# A nanobody interface on a Flavobacteriaceae DUF2384 protein

The target was a DUF2384 domain-containing protein from Flavobacteriaceae, possibly just one domain of the full protein. Its site combined helical residues, among them phenylalanine, threonine, tryptophan and glutamate, with nearby loops. The binder was a 114-residue nanobody. All structures and outcomes here were computed, and none has been tested experimentally.

Target sequence: MKSAPKSYPIATKLPDQVNEAAVLSYLSTETVTIFSLDTLREMALFNEAVIADWLNVNVKTLRNYKNKNTVIKDHVQEKIVLLLSLFKHGKQVFGDYKAFSTWLETNNFFFDNKAPVSFLTTFSGVLFTDDRLTALEYGDNV

Starting nanobody: QVQLQESGGGLVQAGGSLRLSCAASGSISSSDIMGWYRQAPGKQREFVAISPGSTTTYAGSVKGRFTISRDNAKNTVYLQMNSLEPEDTAVYYCNVIGQGAMYWGQGTQVTVSA

This is the structural model for those sequences.
Amino acid sequence: MKSAPKSYPIATKLPDQVNEAAVLSYLSTETVTIFSLDTLREMALFNEAVIADWLNVNVKTLRNYKNKNTVIKDHVQEKIVLLLSLFKHGKQVFGDYKAFSTWLETNNFFFDNKAPVSFLTTFSGVLFTDDRLTALEYGDNV
Amino acid sequence: QVQLQESGGGLVQAGGSLRLSCAASGSISSSDIMGWYRQAPGKQREFVAISPGSTTTYAGSVKGRFTISRDNAKNTVYLQMNSLEPEDTAVYYCNVIGQGAMYWGQGTQVTVSA
Repeated sequence: MKSAPKSYPIATKLPDQVNEAAVLSYLSTETVTIFSLDTLREMALFNEAVIADWLNVNVKTLRNYKNKNTVIKDHVQEKIVLLLSLFKHGKQVFGDYKAFSTWLETNNFFFDNKAPVSFLTTFSGVLFTDDRLTALEYGDNV
Repeated sequence: QVQLQESGGGLVQAGGSLRLSCAASGSISSSDIMGWYRQAPGKQREFVAISPGSTTTYAGSVKGRFTISRDNAKNTVYLQMNSLEPEDTAVYYCNVIGQGAMYWGQGTQVTVSA
């Protein structure tokens, strides 16, 4: 039996652009909840330690966000939206979240010979990673 | 610049097997990601498999039936396709994800008859 591609309902509402203005626009009408975080965890296919590092929280704090009554701080909400938008774009470029995650884990010259996944801890690193996705998307050679 | 040439496509009956090859020439590194995508008539190009060295990733629809492998000495990537089904009919494209650009081959047709 062949497995169907994963789809995420929240993805249709996520910004098409990976930048601060798009994140702020999204948050003006939408709220980041535990379901947003769960979606990120499923898209990214990385362990809790990596996700916590991206969000600049410790693993205990990340686990507390799984409690439906926990309020997610504004800057964490912004980072979650930014990361979700990045993964939306990565899926578009690579056709699959696992394929995108594989690229994120592969050492890359433009990332100082480190894996792009390690640059997702900062807002600027996410923006830079997205710039590299755009370069791959439009720099294609036929 | 990287040039890619696919081979091994053809016509096969359902349940059959084919092995695709893709030879890369030009400036290519062992750290570049090589893989396969496909495009059926009237559909968008879709991911099939990639291999950055020892790690492999497959689309769910081909997992267990297709195997990607790589010969770095020849800069060649292979796709072994077993238990082929009519929905596997597509043009198969070799892909290299280099440091700053993606490179694509011309494609090789795979047709699986019922």

Numbering runs sequentially along each chain, with no antibody scheme, and replacements always refer to the binder.

In the starting model, binder I33 in CDR1 lay against target W103 and T106, while I50, P52 and T57 in CDR2 gathered around target T102. From the binder's framework, Y37 hydrogen-bonded to the backbone of target F94, and F47 covered target G95, D96 and A99. CDR3 reached target F94, L136, F109 and F110. This design was the first running best.

## The helical face and its borders

Trial 1, T57S+M102W, gave a large predicted loss. In CDR2, binder T57 had touched target K98 and hydrogen-bonded to target T102. In CDR3, binder M102 had rested against target F94, L136 and D140. The variant could not be placed reliably on the target. Serine lacks threonine's methyl group and tryptophan is much bulkier than methionine, so either could have spoiled the fit.

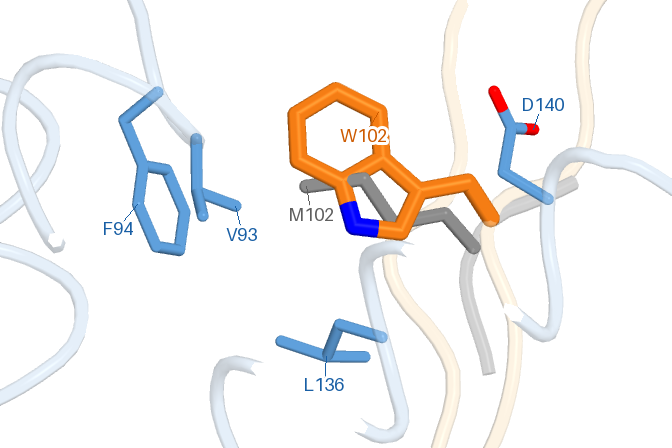
M102W near target V93, F94, L136 and D140, with the old side chain in gray, the new one in orange and target residues in blue. Here and below, any dashes link polar atoms that lie close in one sampled model; some don't hold up in repeat predictions, and the text doesn't count them.

Trial 2, I33H+A101G, was also expected to hurt badly. Binder I33 had offered a hydrophobic surface to target W103 and T106, whereas A101 in CDR3 had only grazed target L136 and G139. No dependable binding arrangement emerged. A polar ring may have suited the tryptophan patch poorly, or glycine may have loosened CDR3.

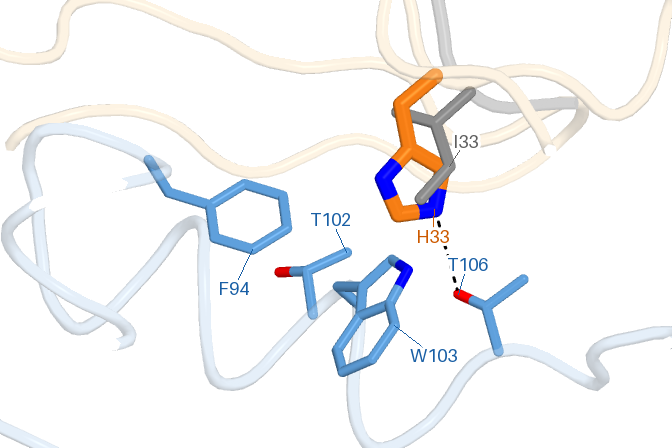
I33H beside target F94, T102, W103 and T106.

In trial 3, T57R+Y103R produced a predicted loss. Binder R57 kept threonine's contacts and added a hydrogen bond to the backbone of target K98 and a salt bridge with target E105. Binder position 103, in CDR3, had no lasting contact with the target before or after. The contacts did not explain the loss, a reminder that extra polar bonds need not improve a design.

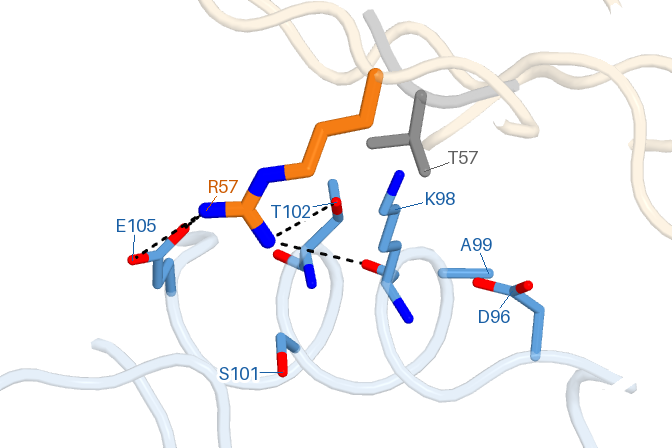
T57R among target D96, K98, A99, S101, T102 and E105.

Trial 4, I50L+Q99E, left the prediction essentially unchanged. Leucine at binder position 50 met target A99 and T102 just as isoleucine had. Binder Q99 had hydrogen-bonded to the backbone of target F109. Glutamate, whose charged side chain cannot donate a hydrogen bond, lost that link but lay along target N108, F109 and F110. The pair seemed tolerated but was not carried forward.

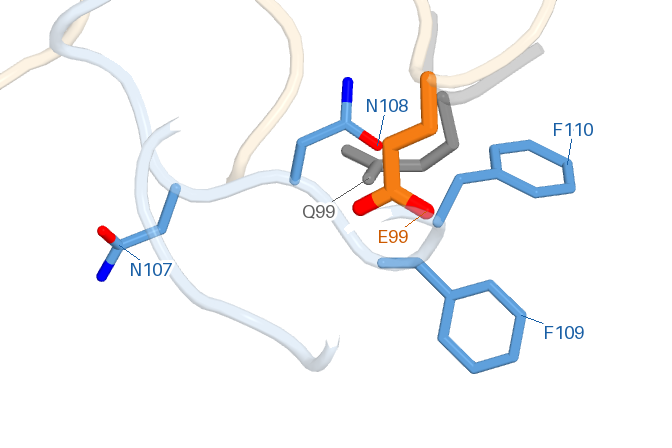
Q99E next to target N107, N108, F109 and F110.

For trial 5, I33P+A101Y, the result was a predicted loss. Binder P33 touched target T102 instead of W103 and T106, and the much larger Y101 reached target F110 and N141. The nanobody shifted, separating its I97 from target L136 and its Q99 from target F109. The new aromatic contact apparently did not make up for those given away.

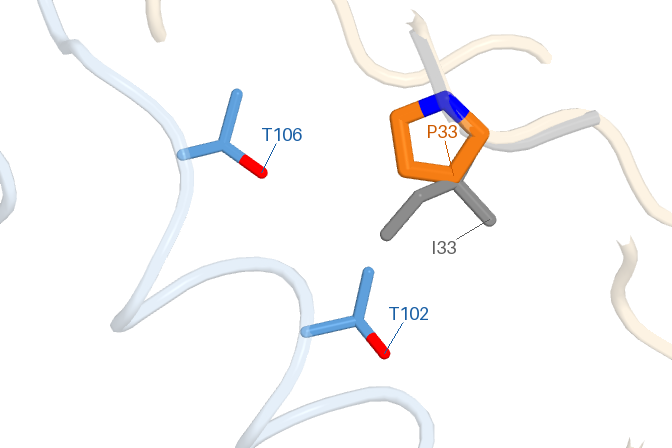
I33P with target T102 and T106, the old binder laid onto the new pose.

Trial 6, T57R+M102L, was expected to hurt severely. It again changed the binder threonine beside target K98 and T102, along with the methionine against target F94 and L136. The model found no convincing placement. Although leucine preserves hydrophobicity, it is branched and less adaptable than methionine. Since T57R had also featured in an earlier loss, leucine could not be singled out.

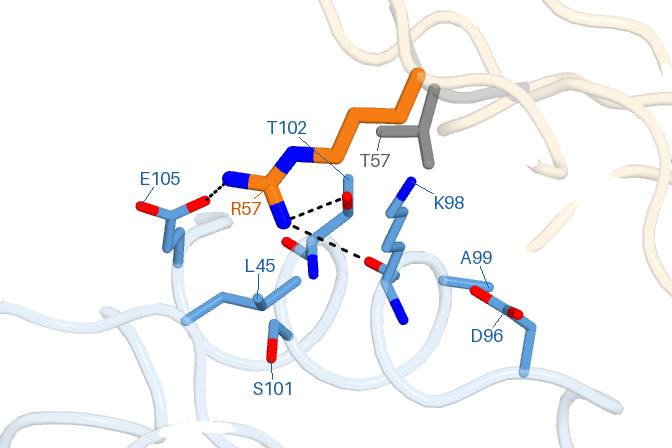
T57R with target L45, D96, K98, A99, S101, T102 and E105.

Trial 7, T57I+Y103H, brought another large predicted loss. Isoleucine removed the hydroxyl through which binder T57 bonded to target T102, while histidine replaced a tyrosine that had no consistent target contact. The resulting complex was too uncertain to interpret, leaving open which replacement mattered. The starting design remained the running best.

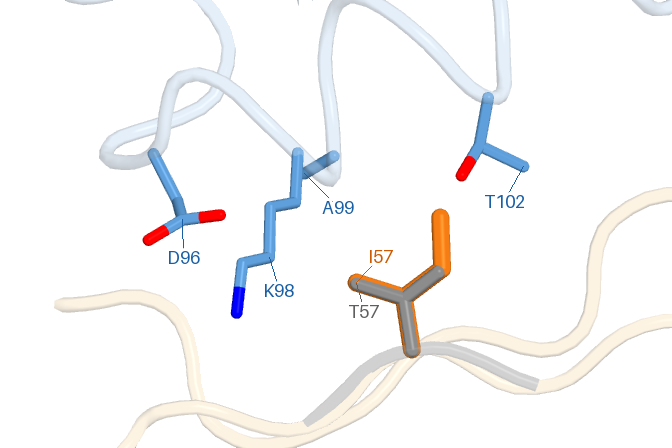
T57I near target D96, K98, A99 and T102, the variant laid onto the earlier design's pose.

## CDR2 and CDR3 at the edges of the site

Trial 8, T55R+A101R, delivered a predicted gain. Binder T55 in CDR2 had made no sustained contact, but the long, positive arginine formed a salt bridge with target E105. Binder R101 settled against target G139 and hydrogen-bonded to its backbone, where alanine had scarcely reached. Meanwhile, binder Q99 let go of target F109 and F110. Engaging the target from these little-used positions probably outweighed that cost, though the credit could not be divided. Both arginines entered the running best.

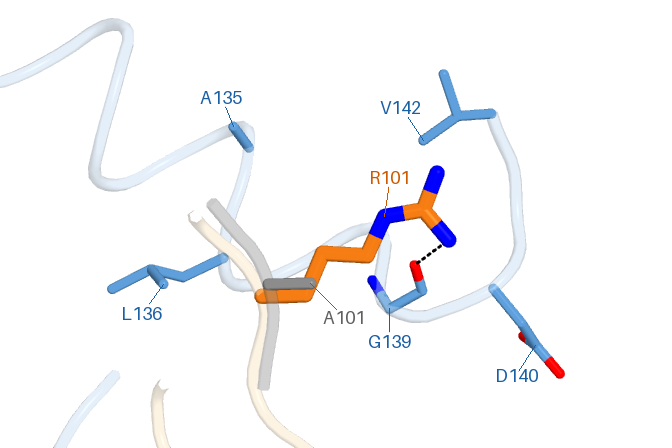
A101R beside target A135, L136, G139, D140 and V142.

## CDR1 and CDR2 opposite target T102 and T106

Trial 9, I33V+P52K, was expected to hurt greatly. Valine shortened the binder side chain facing target W103 and T106, and lysine replaced the compact CDR2 proline that had rested on target T102. No trustworthy complex resulted. Reduced hydrophobic reach and a long, charged side chain close to the helix were both plausible causes.

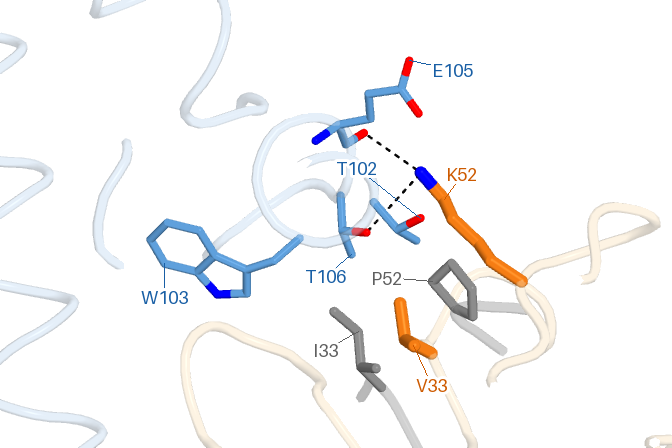
P52K and I33V opposite target T102, W103, E105 and T106.

Trial 10, I33M+P52N, changed the same positions and was expected to help. Binder M33 retained target W103 and T106 and extended to target T102. Binder N52 kept proline's contact with target T102 and added a hydrogen bond to target T106. Binder Q99 also recovered its bond to the target F109 backbone. A flexible hydrophobic chain beside a small amide seemed to suit this mixture of aromatic ring and threonine hydroxyls. The pair joined the running best.

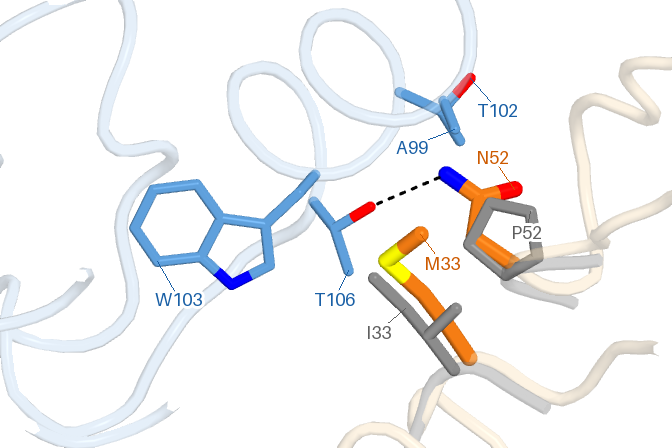
I33M and P52N opposite target A99, T102, W103 and T106.

With Q99E+Y103W, trial 11 made no appreciable predicted difference. Binder E99 kept a hydrogen bond from its own backbone to target N108 and still touched target F109, but lost glutamine's bond to that residue's backbone. The tryptophan at binder position 103 stayed clear of the target, as tyrosine had, and binder M102 lost a contact with target V93. As in trial 4, the glutamine's bond appeared dispensable. Neither replacement was kept.

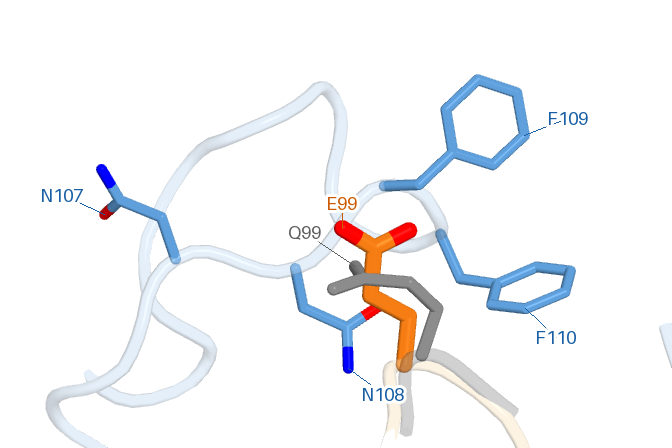
Q99E alongside target N107, N108, F109 and F110.

Trial 12, M33W+I50T, caused a large predicted loss. Despite its size, binder W33 touched only target T102, giving up W103 and T106. The smaller, more polar binder T50 hardly reached target A99. The disruption spread: binder F47 lost target A99, and binder N52 lost its contact with target T102 and its bond to T106. These neighbouring side chains probably depended on one another for a close fit.

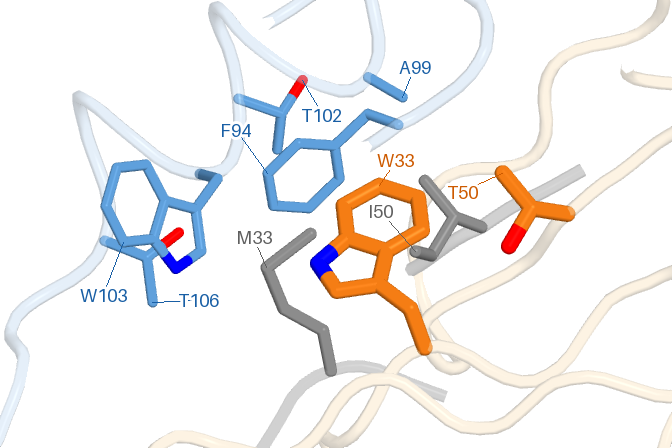
M33W and I50T near target F94, A99, T102, W103 and T106.

## Binder position 57 and its surroundings

In trial 13, T57I+M102R yielded a predicted gain. Binder I57 gave up the hydrogen bond to target T102 and lay against target K98 and A99, whose aliphatic portions could suit a hydrophobic partner. Binder R102 exchanged methionine's contacts with target V93, F94 and L136 for a hydrogen bond to the V93 backbone. Elsewhere, binder R55 gained target L45 and binder R101 gained target F110, while binder Q99 left target F109 and N52 fitted less closely against target T106.

Both replacements were carried into the running best. T57I had been part of a large predicted loss in trial 7, so its value may have depended on its partner or on the replacements adopted since.

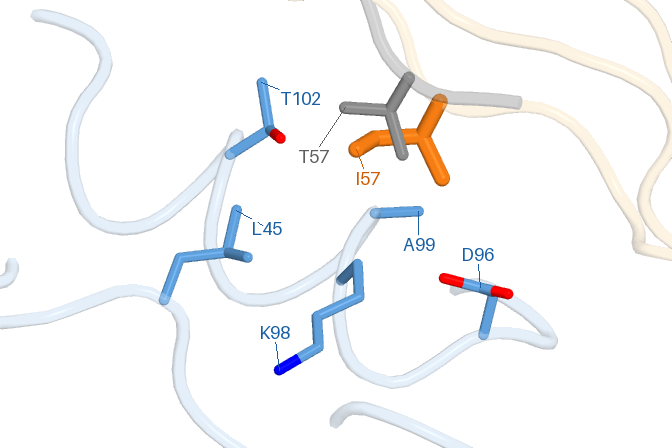
T57I among target L45, D96, K98, A99 and T102.

Trial 14, R55T+I57S, was expected to hurt substantially. Restoring threonine at binder position 55 removed the salt bridge with target E105 and the contacts with target L45 and T102, leaving it against target T106. Binder S57 left target K98 and A99 and merely brushed target F94 and W103. The nanobody moved, and its R101 lost target F110. Shrinking both side chains likely removed support that had kept CDR2 in place.

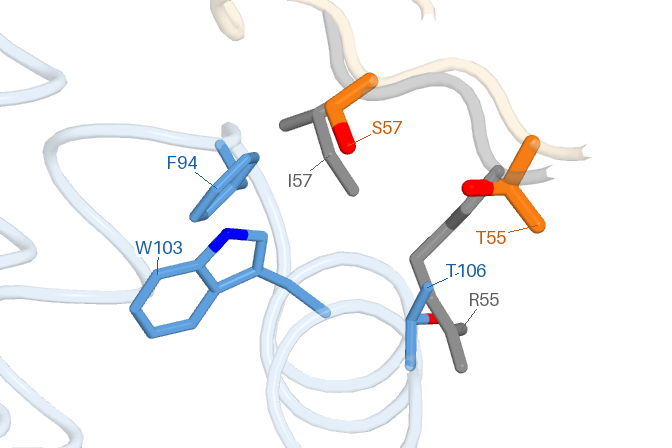
I57S and R55T with target F94, W103 and T106, the old binder laid onto the new pose.

Trial 15, M33N+I57L, showed a large predicted loss. Asparagine put a short polar group where binder M33 had spanned target T102, W103 and T106. Leucine changed the branching of the binder side chain against target K98 and A99. The variant had no reliable placement. Losing hydrophobic cover over the tryptophan was a reasonable explanation, but leucine could also have contributed.

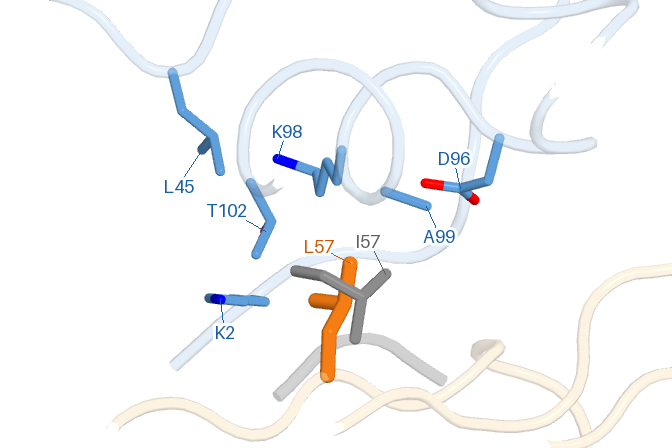
I57L with target K2, L45, D96, K98, A99 and T102.

## The whole interface

The overall best came from trial 13 and carried I33M+P52N+T55R+T57I+A101R+M102R. It represented a large predicted gain over the start, with a confidently modelled interface.

Final nanobody: QVQLQESGGGLVQAGGSLRLSCAASGSISSSDMMGWYRQAPGKQREFVAISNGSRTIYAGSVKGRFTISRDNAKNTVYLQMNSLEPEDTAVYYCNVIGQGRRYWGQGTQVTVSA

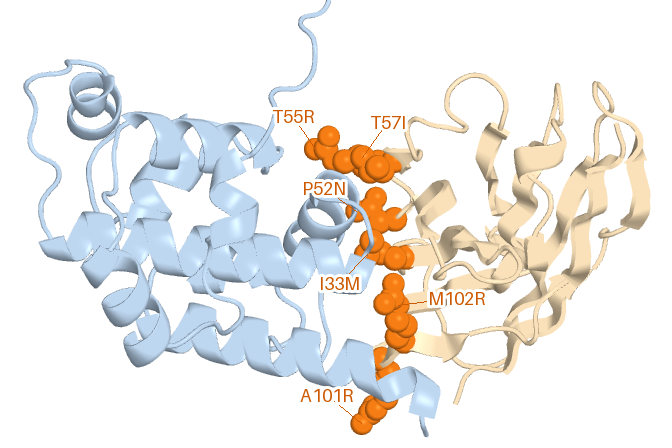
The final complex, with the target in pale blue, the binder in pale orange and the side chains that differ from the start as orange spheres.

The predictions favor close coverage of the target surface from F94 to T106. Binder Y37, F47 and I97, which were never varied, supplied aromatic and aliphatic contacts around target F94. Across target T102, W103 and T106, the preferred combination was flexible, hydrophobic methionine at binder position 33 with hydrogen-bonding asparagine at 52. Target A99 was well served by isoleucine at binder position 50, with leucine apparently tolerated, and by isoleucine at 57 in the final context.

Around that centre, the predictions favor arginines with a partner in reach: binder R55 for target E105, R101 for target F110 and R102 for the target V93 backbone. Binder position 99 accepted glutamine or glutamate, and position 103 offered no steady contact to build on.

They argue against short, polar or ring-bearing side chains at binder position 33, lysine at 52, threonine at 50, serine or arginine at 57, and tryptophan or leucine at 102. Every replacement was tried as part of a pair, so these preferences are best supported in the combinations described.